# Nanobody swaps against an actinomycete acyl carrier protein

The target was an acyl carrier protein from Actinomycetes.

Target sequence: MGTAEHTADVPPTDHLSGLIAEVLGVSGAELAEDAGPGVHEAWTSLKHIEVVVVLEEHYGVALSSREIRGITSIAGLRELLVAKGVAS

Starting nanobody, numbered sequentially along the chain: QVQLQESGGGLVQPGGSLRLSCAASGRTEGILIMSWFRQAPGKEREFVATARVRDGFTFYADSVQGRFTVSRDNAKNTVYLQMNSLKPEDTAVYYCAIFRKDESGTYSTYWGQGTQVTVSS

The predicted pose of the binder on its target:
């Protein structure tokens, strides 16, 4: 008894708030699921582009213009990444 | 570590065109996007356009969509902003910015000095 029990290789989405918090320079405790560009004061248009790039690098995904514009909250972003099959 | 050289700003009449250039030199490995921002007097700096290095994908602020075109010369690490149909509200200092991931995995943003674009009214 000592074998690892991993059943999936895609990155989990439960770290998403932490990744975003690092880009924004805030505590992860400040980021509720409804936080988003224009909602949280640190999530400026400048920071939004950086968030997208970091997420693309972390999850191995390329987002379209429509997808980038459609990000309004962490919850919505989580759903998008899961739907694209790059996160769990 | 990364040096940015901007050019192409100036004074232009409404309806006119300008082309901005920004060349990156120095430690250019790991550049992920090359972007344009602008800051009008009394306003916060705002996103204008970006080009993703790996595949050339472009993305624009709604206020400039259809009038501005960002492009990149991959061989020269140079990003351009073609600005057409200029309006007085486009008057701003335009900044080149680069978002880079270094060898340790750390992300950093580098800014140019800015170039003034003035659309006469």

All structures and outcomes below are computed predictions that have not been verified by measurement.

## Y107W

The Y107W variant was dropped, as it was predicted to bind worse than the starting design. In CDR3, tryptophan rested against target V54 just as tyrosine had, while binder F59 lost contact with target S65. The larger ring gained no new partner and may have disturbed the fit.

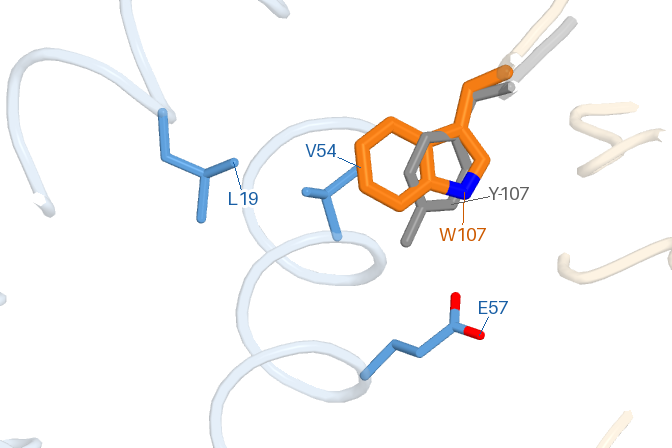
Y107W with target L19, V54 and E57, showing the old side chain in gray, the new one in orange and target residues in blue. Each close-up shows one of several predicted models, with close polar atoms joined by dashes; the text goes by what most predictions agree on, which may be fewer bonds.

## K101T + Y107H

Predicted binding after K101T + Y107H was worse than that of the parent. CDR3 position 101 only grazed target E57 with either side chain, while H107 stayed on target V54 and added a hydrogen bond to E57. Binder R54 gained a salt bridge to target E56, but binder F47, F59 and Y60 lost contacts with target I49, S65 and R69, respectively. Neither swap could be blamed alone.

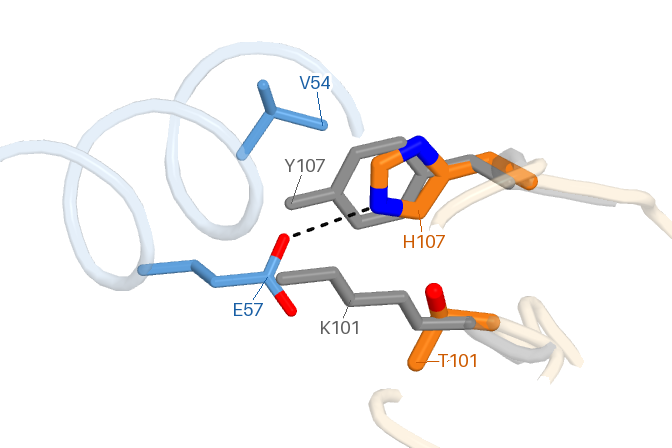
K101T + Y107H with target V54 and E57.

## F99L

In the modelled complex, the F99L variant bound less favorably than the parent. F99 in CDR3 had covered target E50, V53 and V54, whereas leucine reached only the first two. The broad ring probably filled the space against this helix better.

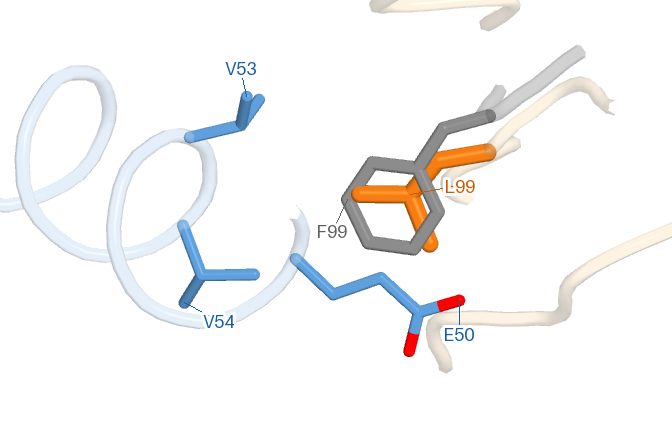
F99L with target E50, V53 and V54.

## I33T + R54S

With I33T + R54S, predicted affinity was about the same, and the parent was retained. In CDR1, I33 had lain against target I49 and V53, but threonine only brushed V53. In CDR2, serine gave up the salt bridge from R54 to target E57. The contacts did not explain why these losses were tolerated.

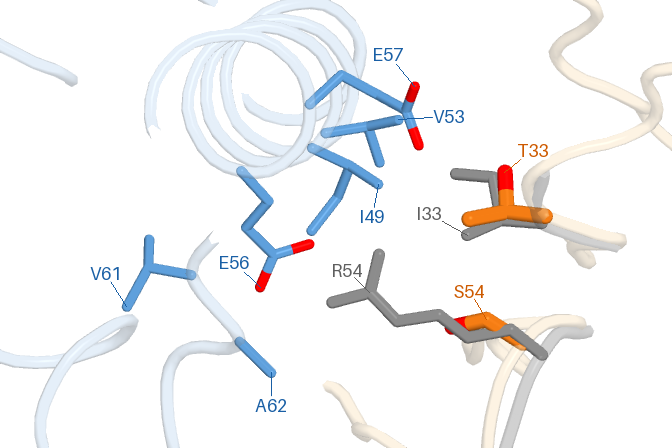
I33T + R54S with target I49, V53, E56 and E57.

## I33F

Bearing I33F, the binder was predicted to bind more strongly and became the new parent. Phenylalanine kept the contact with target V53 and exchanged I49 for E56. Binder F37 picked up target I49, and binder R52 settled against target E56 and A62, although binder F99 left target V54. The ring may have helped its neighbors sit more snugly.

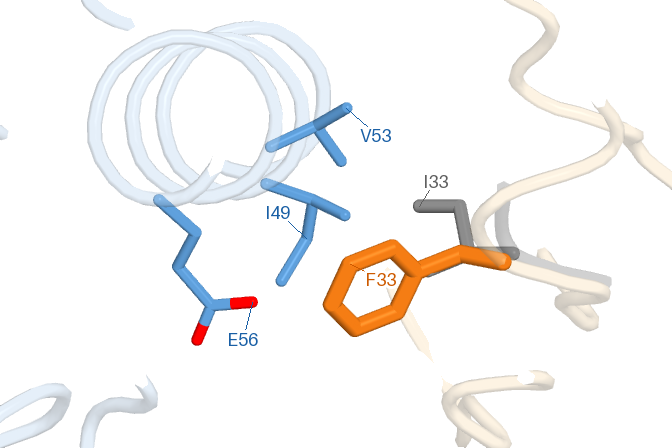
I33F with target I49, V53 and E56.

## F59Q

F59Q greatly reduced predicted binding relative to the parent. F59 in CDR2 had occupied a patch formed by target I49, S65, I68 and R69, whereas glutamine scarcely reached I68. The binder shifted, losing contacts that included a hydrogen bond from its F47 backbone to target S45. A polar amide was probably a poor substitute for a ring beside the isoleucines.

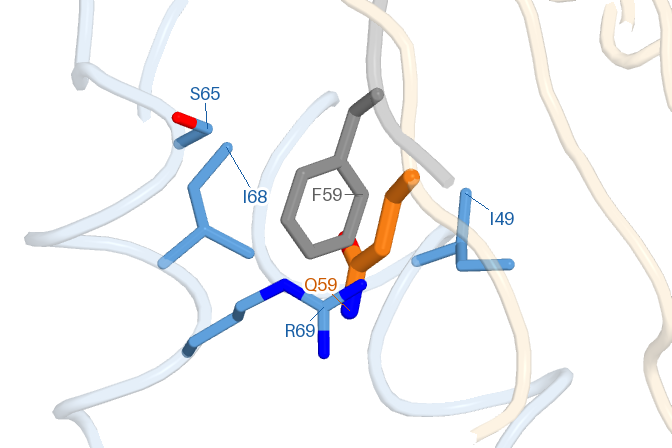
F59Q with target I49, S65, I68 and R69.

## T106R

The T106R variant brought no predicted gain or loss and was set aside. Neither side chain at this CDR3 position made lasting contact with the target, so the added charge apparently found no partner.

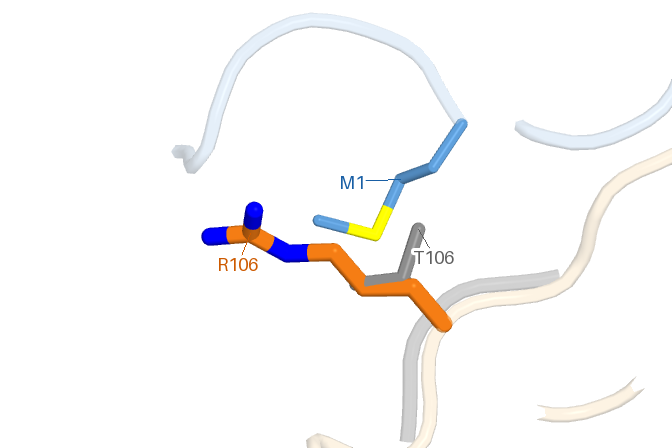
T106R with target M1.

## R52E

Computed binding after R52E was worse than that of the parent. R52 in CDR2 had rested on target E56 and A62, forming a salt bridge with E56 and a hydrogen bond to the target L63 backbone. Glutamate instead touched target V53 and brought a negative charge close to E56. Repulsion and the lost bonds probably outweighed new packing by binder F33 and T50.

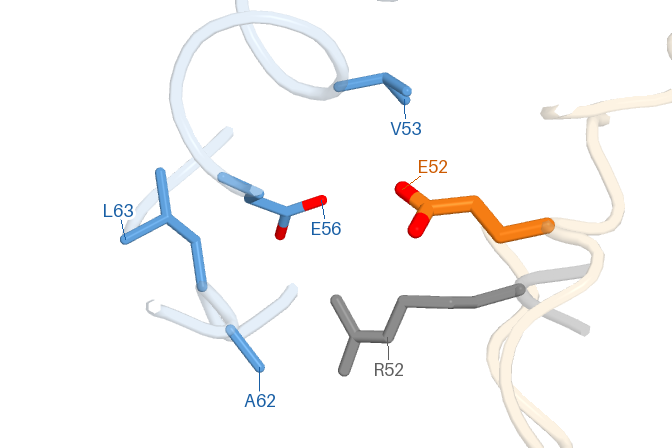
R52E with target V53, E56, A62 and L63.

## L32I + R52P

In the model, the L32I + R52P variant bound far less favorably than the parent and could not be placed reliably on the target. L32 in CDR1 had contacted target V53 and E57. Branching nearer the backbone may have spoiled that fit, and proline could not reproduce arginine's bonds to target E56 and L63, but the two effects were not separated.

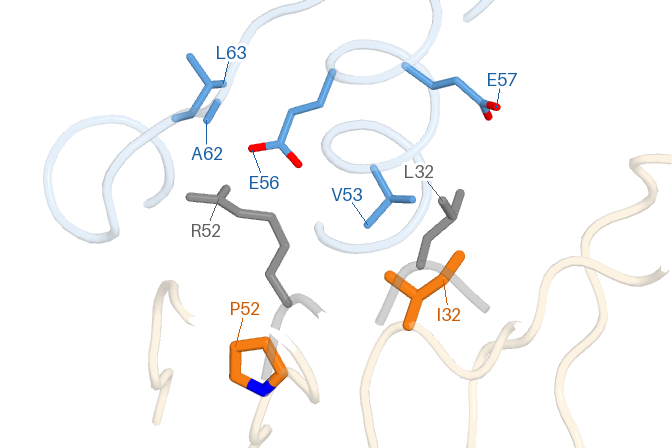
L32I + R52P with target V53, E56, E57, A62 and L63.

## F99D

With F99D, predicted affinity worsened sharply, and no dependable binding geometry emerged. In the parent, the ring lay against target L46, I49, E50 and V53. Aspartate would put a charge on this largely nonpolar surface, next to an acidic residue, which probably accounted for the loss.

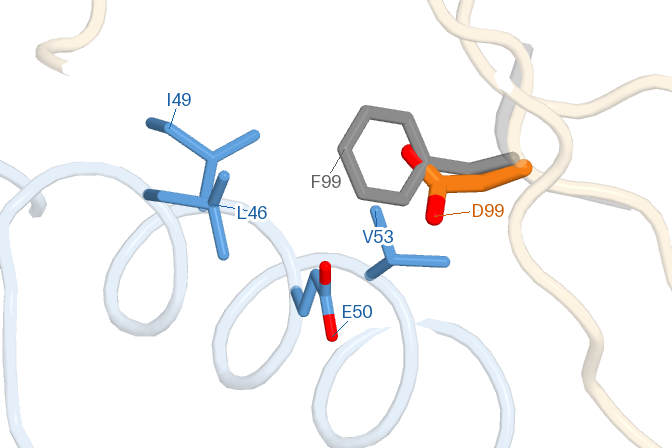
F99D with target L46, I49, E50 and V53.

## F33P

Bearing F33P, the binder was expected to bind far less strongly than the parent. Proline still touched target V53 but no longer reached E56. Binder F37 lost target I49, and binder R52 lost both its packing against target E56 and its hydrogen bond to L63. The ring thus appeared to support neighboring contacts, though proline may also have distorted CDR1.

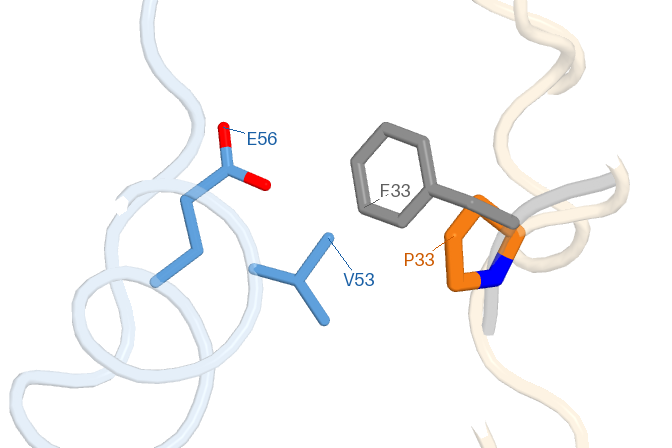
F33P with target V53 and E56.

## L32Y

The predicted effect of L32Y was a large reduction in binding. Leucine had fitted against target V53 and E57, and the bulkier tyrosine may have lacked room there. The modelled complex was too uncertain to confirm this.

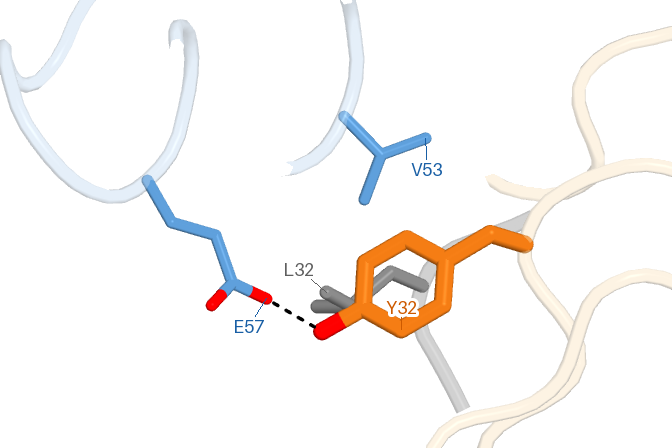
L32Y with target V53 and E57.

## R52E + Y107A

The R52E + Y107A variant was dropped, with far worse predicted binding and no reliable placement on the target. It reversed the charge facing target E56 and removed a ring that had covered target V53, V54 and E57. Because R52E alone had done less harm, shortening residue 107 probably added to the damage.

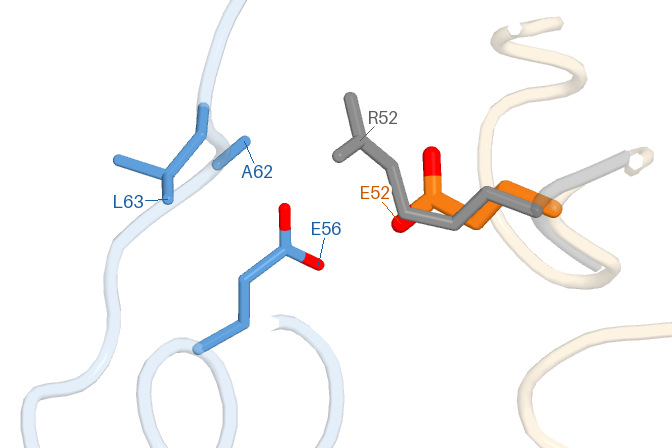
R52E in the variant laid onto the parent's pose, with target E56, A62 and L63.

## I31V + Y107H

Predicted binding after I31V + Y107H was better than that of the parent, and both swaps were carried forward. CDR1 position 31 had no stable target contact before or after. Histidine kept tyrosine's contacts with target V54 and E57 but lost V53. These contacts did not explain the gain, and Y107H had earlier been part of a losing pair, so neither swap could take the credit alone.

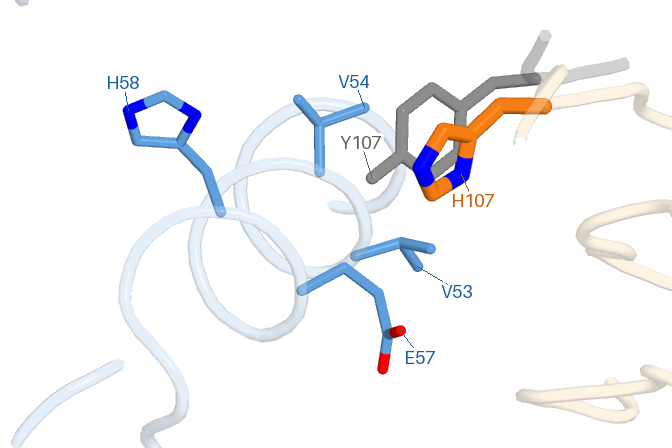
Y107H with target V53, V54, E57 and H58.

## H107I

In the modelled complex, the H107I variant bound more favorably than the parent and replaced it. Isoleucine held target V54 and E57 and regained V53, while binder R45 in the framework came to rest on target L46. A branched, nonpolar side chain probably suited the adjacent valines better than polar histidine did.

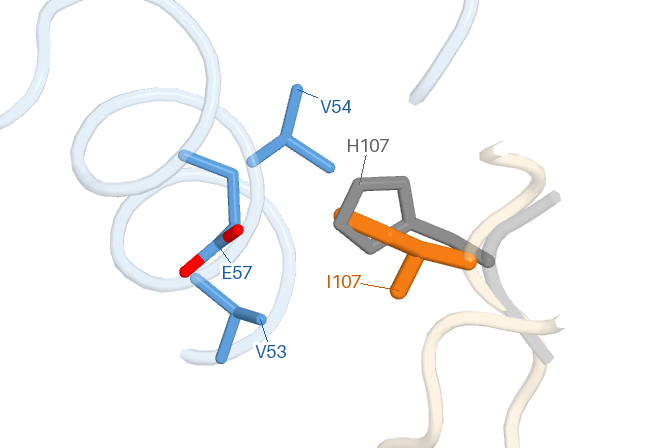
H107I with target V53, V54 and E57.

## F59D

With F59D, predicted affinity worsened. Aspartate formed a hydrogen bond with target S65 and a salt bridge with target R69, but gave up the ring's contacts with target I49 and I68. The new bonds apparently could not repay the lost hydrophobic packing, although they may explain why the penalty was milder than that of glutamine in an earlier parent.

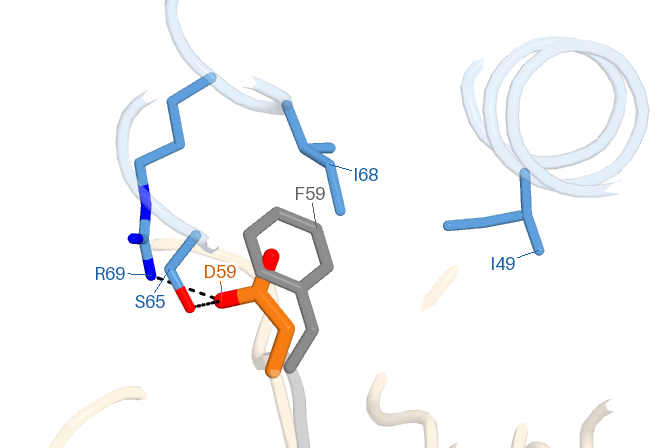
F59D with target I49, S65, I68 and R69.

## R54I + T109M

Bearing R54I + T109M, the binder had essentially unchanged predicted strength, and the parent stood. Binder R54 had only skimmed target V61 and A62, and isoleucine made no lasting contact. In CDR3, T109 had lightly touched target E50, and methionine was similarly loose against L46 and E50. Both positions seemed peripheral, although binder L32 lost contact with target V53.

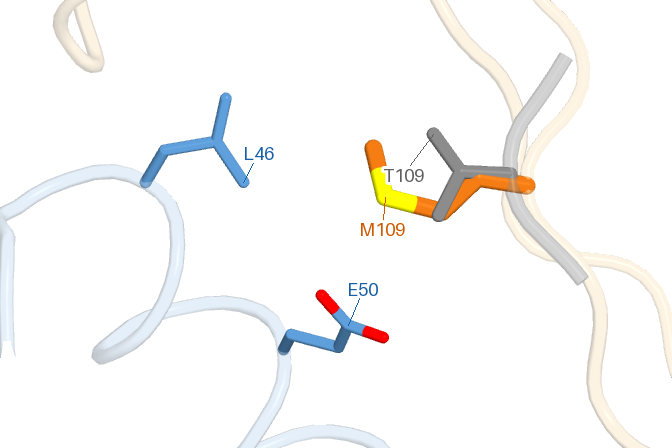
T109M with target L46 and E50.

## F33D + F99L

F33D + F99L reduced predicted binding relative to the parent. Aspartate stayed on target V53 but replaced packing against target E56 with a nearby like charge. Leucine kept target E50 and V53 but lost I49, and binder R52 and I107 also lost some packing. Both swaps plausibly contributed, in unknown shares.

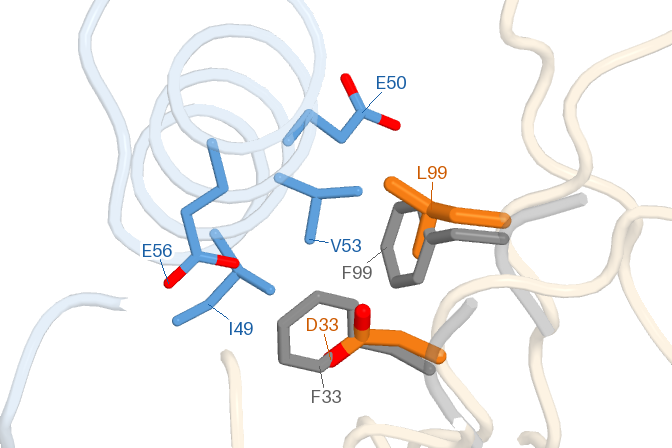
F33D + F99L with target I49, E50, V53 and E56.

## Final design

The best design carried I31V + I33F + Y107I. It was predicted to bind far better than the starting nanobody, and its interface was modelled with confidence.

Final sequence: QVQLQESGGGLVQPGGSLRLSCAASGRTEGVLFMSWFRQAPGKEREFVATARVRDGFTFYADSVQGRFTVSRDNAKNTVYLQMNSLKPEDTAVYYCAIFRKDESGTISTYWGQGTQVTVSS

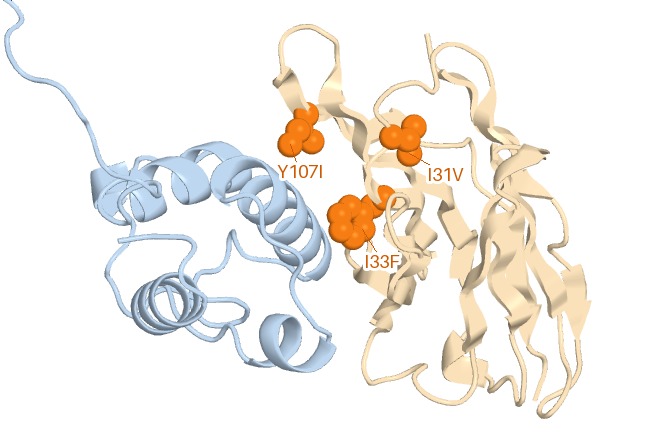
The final complex, with the target in pale blue, the binder in pale orange and the side chains that differ from the start as orange spheres.

## What the predictions favored

The predictions favored nonpolar cover over the target's helical L46, I49, V53, V54 and I68. On the binder, this meant phenylalanine at 33, 59 and 99, leucine at 32 and isoleucine at 107. Framework F37, F47 and W111 and CDR2 F57 extended that cover but were never varied.

Around this surface, the best design used complementary charges. Binder R52 engaged target E56 and the L63 backbone, while binder K101 and D62 paired with target E57 and R69, respectively, though neither of those two was tested alone. Binder positions 54, 106 and 109 tolerated the swaps tried without predicted benefit.

The predictions disfavored acidic side chains facing target E50 or E56, polar replacements for binder F59, loss of the ring at binder 33 or 99, and extra bulk such as tyrosine at 32 or tryptophan at 107.